The target was a LytTR family transcriptional regulator from Emticicia, possibly a single domain of it, with this sequence: MNTAKPILPNEIVYLEADQNYSILHLKNGHKSLSAFTLKHYHNKLGINHFLRIHRSFLLNPEYISDIYKAGGIFFIKMSNGKHIQVSRRKKLLVKNL

The starting design was an 82-residue minibinder: SRIYILTLLIKVPSMEEARRLAPEIEEDFESGDYKLELVRRIIKEAEEALGRGAKVVEIGAQPVRSEDGEPLLVVNVLFEEN

A model of the two together, with the target as the first chain:
């Protein structure tokens, strides 16, 4: 087992739920697999103000590049090019941005 | 305080073994007994990777298959450092 480099929260663009685990999408373009759920990370990354705007996504607001509305639905564009739909229950999190 | 996230991939003989080990690793760490040599090894490697005396605060484990279909255990270690 090779020594891996630890990841800091400011290196994470967003997290995505996948089956029983989470995928961390890093600013360097790499992905890191995680055994923790998005709910778990939301609790741990709360001091970094990560946003749970969708049940499948937890995003770092430092990497938001655009917020827009299409067809009555809010979307967030991340700096790595990912577009994430804001769930209807989470609209308030984006309206005051 | 800062939180660091480390990911370790551990080869296991089978997915059945991965499913059995995952909760055992988590329970052994949470109890503080560290009865499993694998848990003690995970903690040692994680603390060496940071190299600063940071303390492991959580361990999570889940079974996963590699792209080649090999059974693995993904282990995540959370550290806190002030």
């Amino acid at each position: 087992m090779n020594t891996a480099k630890p990841i800091l929260p400011n290196e994470i663009v967003y997290l995505e739920a996948d089956q029983n685990y989470s995928i961390l999408h890093l600013k360097n373009g790499h992905k890191s697999l995680s055994a923790f759920t998005l709910k778990h990370y939301h609790n741990k990354l709360g001091i970094n103000h990560f946003l749970r705007i969708h049940r499948s996504f937890l995003l770092n607001p430092e990497y938001i590049s655009d917020i827009y509305k299409a067809g009555g639905i809010f979307f967030i564009k991340m700096s790595n090019g990912k577009h994430i739909q804001v769930s209807r229950r989470k609209k308030l999190l984006v309206k005051n941005l | 305080s800062r939180i660091y996230i480390l990911t370790l991939l551990i080869k296991v003989p089978s997915m059945e073994e991965a499913r059995r080990l995952a909760p055992e690793i988590e329970e052994d760490f949470e109890s503080g007994d560290y009865k499993l040599e694998l848990v003690r090894r995970i903690i040692k490697e994680a603390e060496e990777a940071l190299g600063r005396g940071a303390k492991v605060v959580e361990i999570g484990a889940q079974p996963v298959r590699s792209e080649d279909g090999e059974p693995l255990l993904v282990v995540n270690v959370l550290f806190e450092e002030n």

All structures and effects on binding described here came from computation, not measurement.

The binder met the target mainly through three strands. Strand 1 ran along the target's N-terminal loop, with binder Ile5 pairing backbone to backbone with target Ile7, while the binder's second helix helped cover target Met1. Strands 2 and 3 lay across a largely nonpolar patch formed by target Tyr21, Leu33, Ser34, Ala35 and Phe36. Beside that patch, a target helix presented His40, Tyr41 and Lys44. Each mutant was made from, and compared with, the best design so far, called the reference. At first this was the starting design.

The first mutant carried L72R, replacing a strand 3 leucine that had no steady contact with the target. Predicted affinity stayed about the same, and the reference was kept. The arginine found no lasting partner either. Although binder Thr7 lost its hydrogen bond to the backbone of target Leu33 and binder Val74 came off target Ala35, position 72 probably lay far enough from the interface to tolerate a charge.

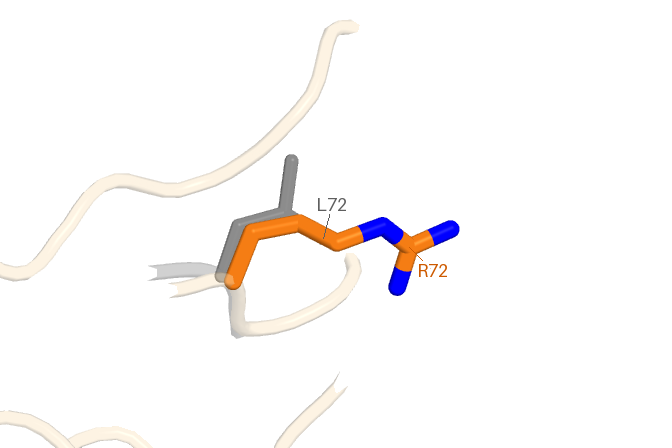
L72R is shown with no target residue near enough to draw; in close-ups the old side chain is gray, the new one orange and target residues blue. Each close-up shows one of several predicted models, with close polar atoms joined by dashes; only those that persist from model to model count as bonds in the text.

In strand 2, A61E put an acid in place of an alanine that only grazed target Ala35. This mutant ranked worse. The glutamate made no more contact than the alanine had, while binder Val64 lost its packing on target Leu33 and binder Val74 on target Ala35. A new contact between binder Glu45 and target Thr3 apparently did not make up for that loosening.

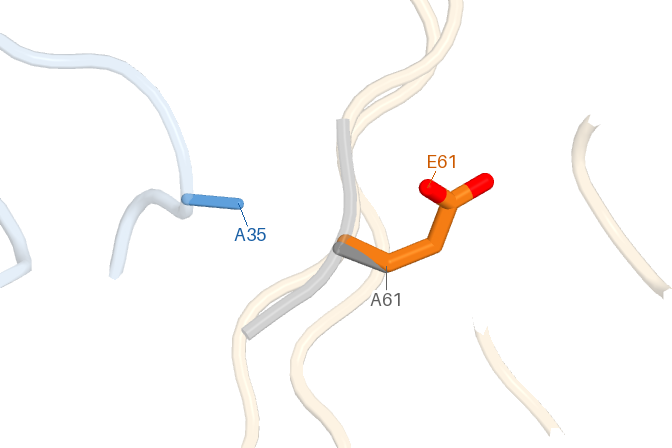
The binder substitution A61E is shown beside target Ala35.

E58M changed a strand 2 glutamate that rested against target Phe36, hydrogen-bonded to His40 and formed a salt bridge with Lys44. Computed binding went down sharply, and the binder could no longer be placed on the target with confidence. Methionine has similar reach but no charge and little capacity for hydrogen bonding, which suggested that the polar interactions mattered here.

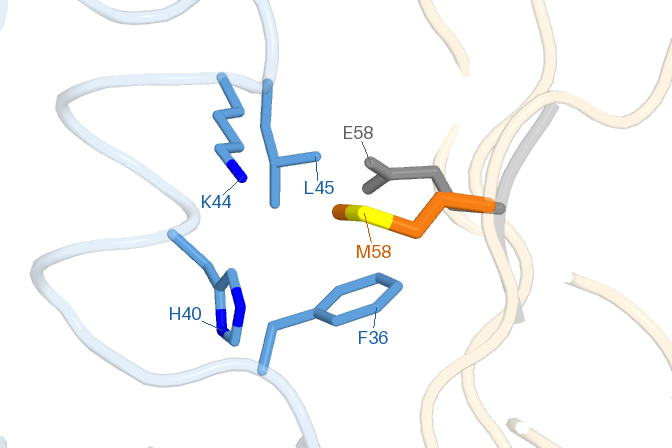
E58M is shown with target Phe36, His40, Lys44 and Leu45.

A61F placed an aromatic ring where binder Ala61 had lightly brushed target Ala35. The mutant was predicted to bind worse. The ring added no real contact, binder Val64 and Val74 lost the same packing as with A61E, and binder Ile5 left target Leu24, though helix 2 gained contacts with target Met1 and Thr3. Since an acid and an aromatic behaved alike, size was a likelier cause than charge.

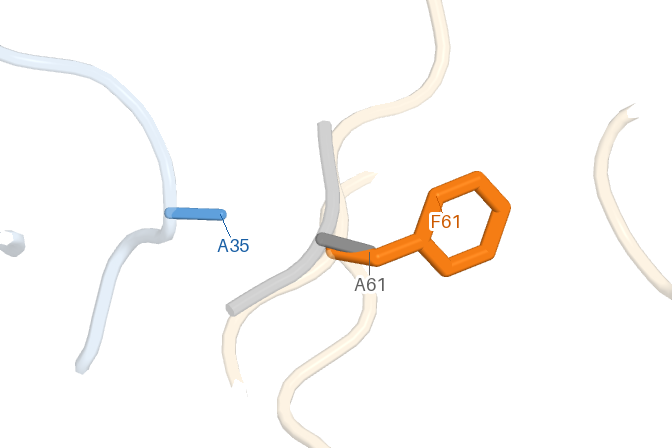
A61F appears next to target Ala35.

Binder Leu78, in strand 3, lay against target Phe36 and Lys44, and L78R exchanged it for arginine. Predicted affinity fell steeply. No reliable arrangement of the complex emerged, but the substitution plausibly removed a nonpolar partner for the target's Phe36 while bringing a positive charge close to its Lys44.

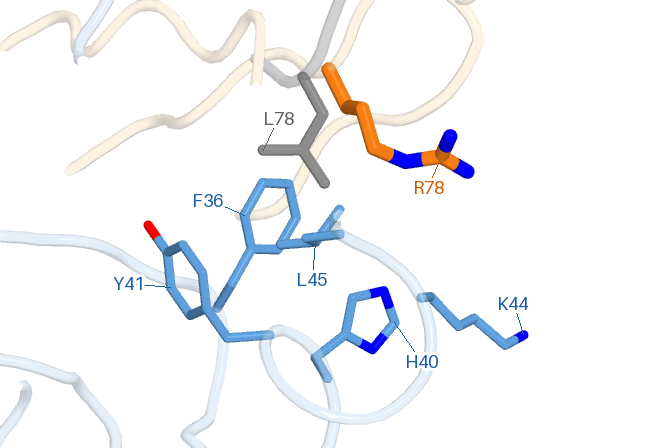
L78R is shown among target Phe36, His40, Tyr41, Lys44 and Leu45.

L6E altered the strand 1 leucine that covered target Ala4 and Pro6. The mutant ranked below the reference. Glu6 held no steady contact, and binder Ile10 and Val64 lost hold of target Met1 and Leu33, respectively, although binder Ile3 picked up target Pro9 and Ile47. Alanine and proline side chains offer a carboxylate nothing to pair with, so leucine probably suited this stretch better.

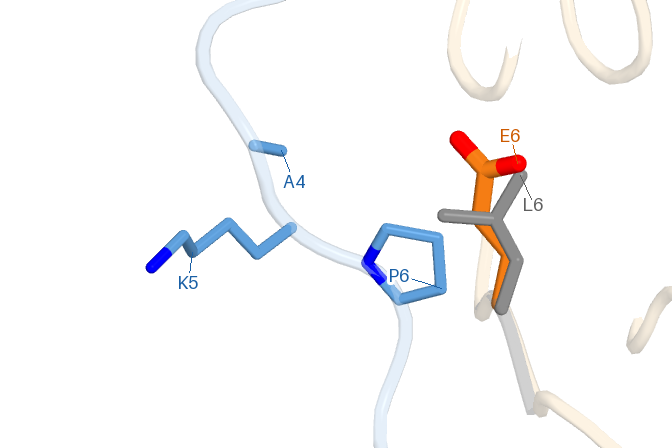
L6E is shown alongside target Ala4, Lys5 and Pro6.

The next mutant combined I3K, G60A and L78F. Binder Ile3 had skimmed target Ile7, Leu8, Pro9 and Lys44, binder Gly60 had just reached target Ala35 and Phe36, and binder Leu78 had pressed on target Phe36 and Lys44. The combination was predicted to bind far worse and gave no trustworthy bound structure. The new lysine may have been repelled by target Lys44, or the phenylalanine may have been too bulky, but the three effects could not be separated.

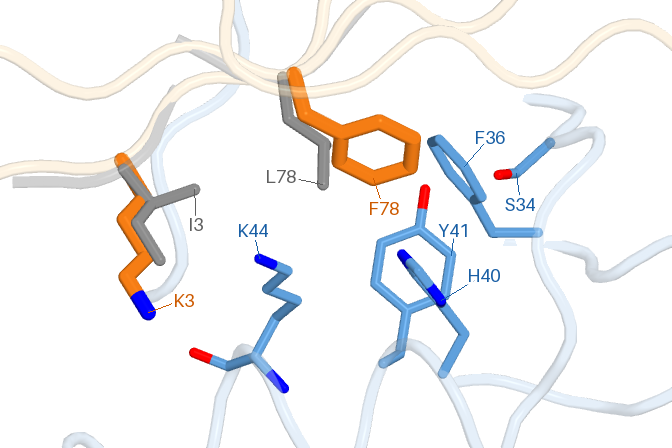
I3K and L78F are laid onto the earlier design's pose, with target Ser34, Phe36, His40, Tyr41 and Lys44.

Q62N shortened a strand 2 glutamine that sat against target Ala35. Computed binding was essentially unchanged, so the substitution was not carried forward. Asn62 kept that packing and added a hydrogen bond to the backbone of target Asn20. A new hydrogen bond often just replaces one made with water, which may be why this one brought no clear gain.

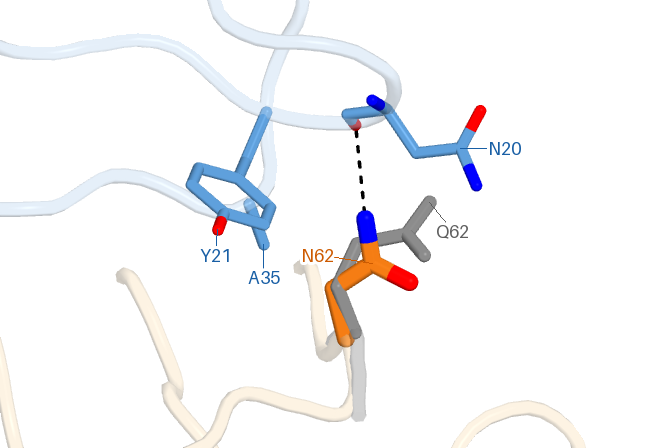
Q62N is shown with target Asn20, Tyr21 and Ala35.

I3F, L9K and V74T were introduced together. Binder Ile3 had only light contacts around target Pro9 and Lys44, and binder Leu9 with target Met1, whereas binder Val74 packed against target Leu33 and Ala35. This mutant ranked far worse, and its position on the target was uncertain. Threonine's hydroxyl may have suited the nonpolar patch poorly, though the bulk or charge added to strand 1 could equally have been responsible.

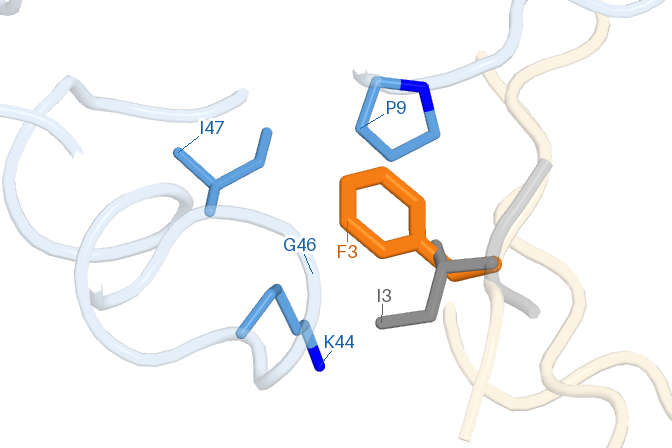
I3F is shown near target Pro9, Lys44, Gly46 and Ile47.

V74M, on its own, lengthened the strand 3 side chain lying over target Leu33 and Ala35. Predicted affinity fell. The methionine touched more of the target, adding Tyr21 and Ser34, but the hydrogen bonds from binder Thr7 to target Ser32 and from binder Asn76 to target Ser34 disappeared, as did binder Val64's packing on target Leu33. The long side chain seemed to have made its contacts at its neighbors' expense.

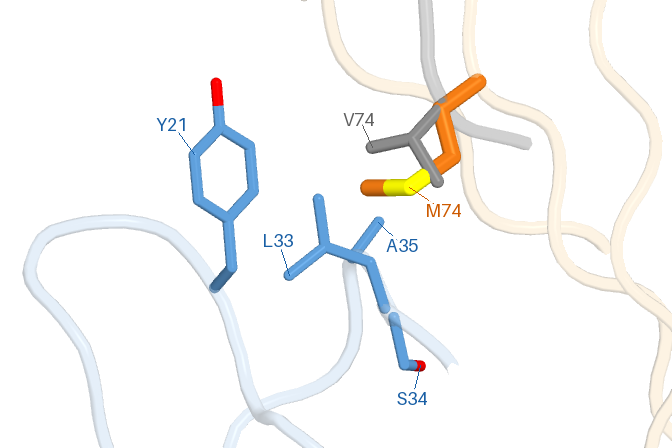
V74M is shown against target Tyr21, Leu33, Ser34 and Ala35.

E58D took one methylene out of the binder glutamate that engaged target Phe36, His40 and Lys44. Predicted affinity rose greatly, and this mutant became the reference. Asp58 kept the packing, hydrogen bond and salt bridge, and also packed against target Lys44. Elsewhere, binder Glu45 reached target Thr3, binder Gln62 bonded to the backbone of target Asn20, and binder Val74 met target Tyr21, while binder Ile5 left target Leu24 and binder Thr7 lost its bond to target Leu33. The shorter, less flexible acid may have held the same partners at a lower entropic cost and let the sheet settle differently.

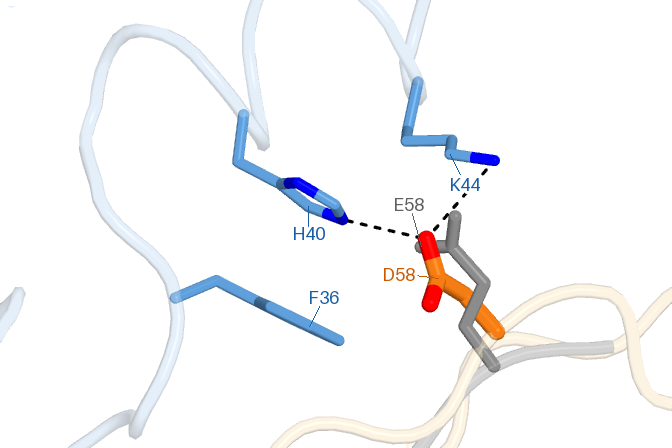
E58D is shown with target Phe36, His40 and Lys44.

With Asp58 in place, T7N replaced a strand 1 threonine that now made only glancing contact with target Ala4, Ser32 and Leu33. The mutant was predicted to bind much worse. Yet Asn7 hydrogen-bonded to target Ser32 and the backbone of Leu33. Other packing shifted both ways: binder Ile5 regained target Leu24, for example, while binder Asp58 stopped packing against target Lys44. These contacts did not explain so large a drop, although asparagine is generally less comfortable in a strand than threonine.

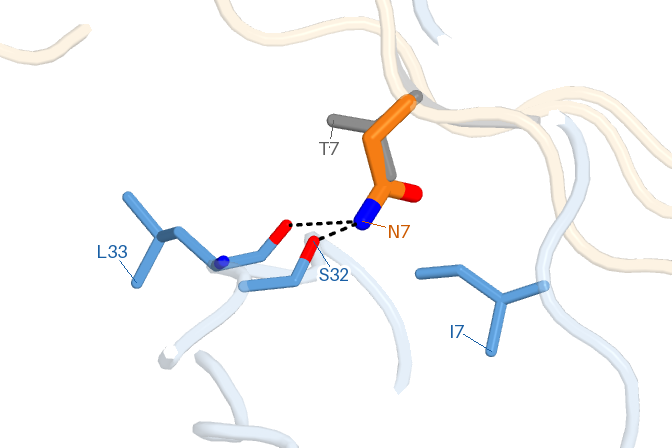
T7N appears with target Ile7, Ser32 and Leu33.

Another mutant joined I42V and E45I in helix 2 with D58A. Binder Ile42 had grazed target Met1, binder Glu45 had rested on target Thr3, and binder Asp58 had held target Phe36, His40 and Lys44. Computed binding went far down, leaving no dependable model of the complex. Loss of the carboxylate was the leading suspect, given the result of E58M, but the helix substitutions could also have contributed.

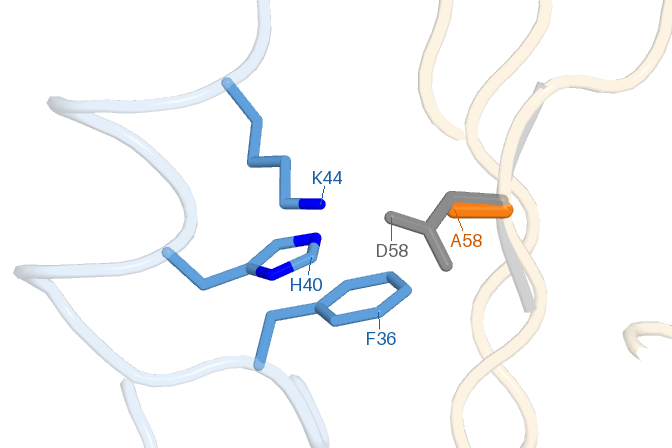
D58A is shown facing target Phe36, His40 and Lys44.

I3A, L38V and L78Q changed three nonpolar binder residues at once. In the reference, Ile3 lay against target Leu45, Leu38 brushed target Met1, and Leu78 packed with target Phe36 and Lys44. The mutant ranked much worse and could not be confidently positioned. Trimming position 3 and making position 78 polar probably weakened nonpolar packing near the target helix, though no one substitution could be blamed.

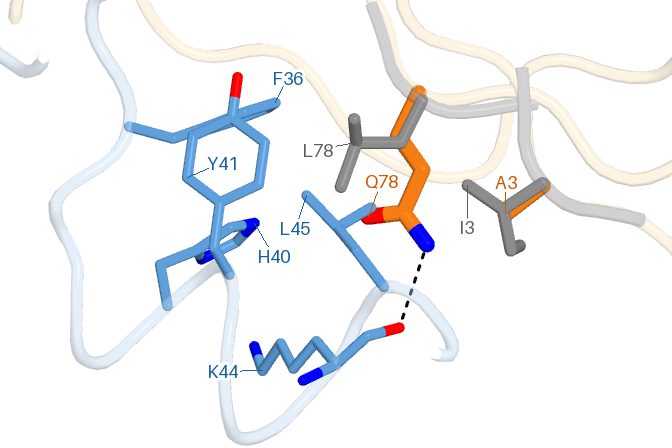
L78Q and I3A are shown with target Phe36, His40, Tyr41, Lys44 and Leu45.

Q62W brought tryptophan to a position where the binder's glutamine bonded to the backbone of target Asn20 and leaned on Tyr21 and Ala35. There was a large fall in predicted affinity, with no convincing bound arrangement. As asparagine had been tolerated in the starting design, the site seemed to accept a modest amide more readily than a large, rigid ring.

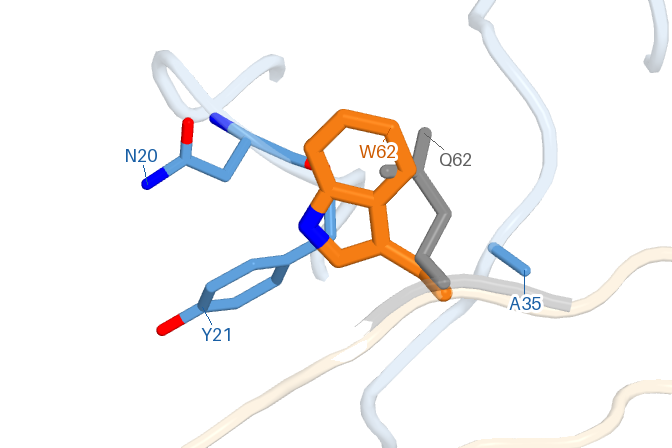
Q62W is shown beside target Asn20, Tyr21 and Ala35.

V57T, G60A and V74L were combined across strands 2 and 3. Binder Val57 had scarcely reached target Lys44, binder Gly60 had skimmed target Ala35 and Phe36, and binder Val74 had packed against target Tyr21. Computed binding went up, making this the new reference. Ala60 now sat on target Ala35 and Phe36, Leu74 spanned target Tyr21, Leu33, Ser34 and Ala35, and Thr57 had no steady contact. Binder Ile3, Glu45 and Asp58 lost packing on target Leu45, Thr3 and Lys44, respectively, although the salt bridge survived. Fuller coverage of the nonpolar patch was the likely benefit, with branched leucine perhaps fitting where methionine had not, but the gain could be credited only to the three together.

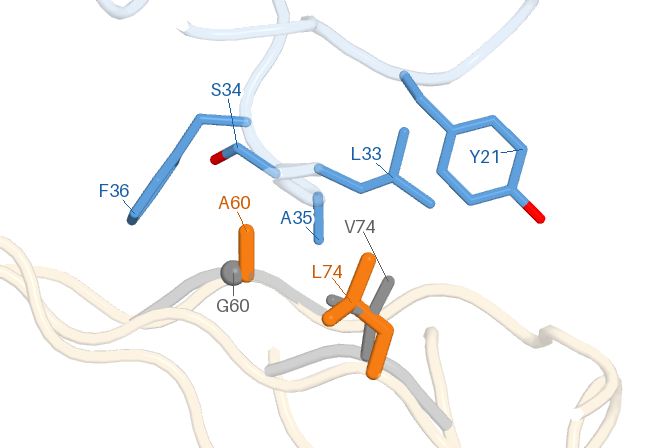
V74L and G60A are shown over target Tyr21, Leu33, Ser34, Ala35 and Phe36.

L8Q, A60F and Q62N were then made in that reference, where binder Leu8 touched target Met1, binder Ala60 covered target Ala35 and Phe36, and binder Gln62 lay on target Tyr21 and Ala35. Predicted affinity fell a long way, and the binder's placement became unreliable. Q62N had been neutral in the starting design, so crowding by Phe60 or the loss of nonpolar Leu8 seemed likelier causes, though neither was tested alone.

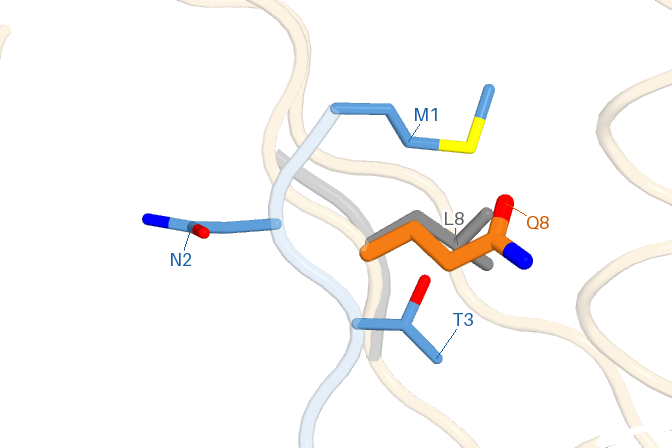
L8Q is shown with target Met1, Asn2 and Thr3.

The best design overall carried V57T, E58D, G60A and V74L. It ranked far better than the start, had a confidently predicted interface, and had this sequence: SRIYILTLLIKVPSMEEARRLAPEIEEDFESGDYKLELVRRIIKEAEEALGRGAKVTDIAAQPVRSEDGEPLLLVNVLFEEN

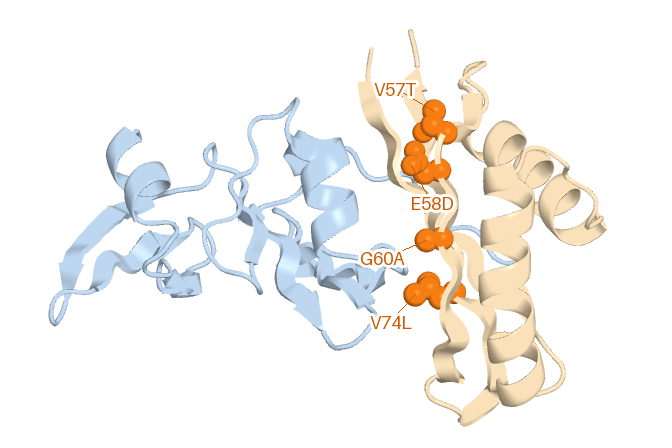
The whole final complex is shown with the target in pale blue, the binder in pale orange and the side chains that differ from the start as orange spheres.

Against this target, the predictions favored an acid at binder position 58, preferably aspartate, to meet target His40 and Lys44, with leucine at binder position 78 against target Phe36 and Lys44. Over target Tyr21 and the stretch from Leu33 to Phe36, they favored nonpolar side chains of modest size: alanine at binder position 60 and leucine at 74, which arrived together with Thr57. An amide suited binder position 62, and binder Asn76, never varied, bonded to the backbone of target Ala35. In the final model, strand 1 paired its backbone with target Asn2, Ala4 and Ile7, while binder Tyr4, Ile5, Leu6, Leu8 and Ile10 gave that loop a largely nonpolar surface to lie on.

The predictions disfavored removing the binder's charge at 58, an acid at 6, arginine at 78, asparagine at 7, methionine at 74, and larger side chains at 61 or 62. They also gave no consistent reward for extra contacts, so a substitution was best judged by what happened across the whole interface.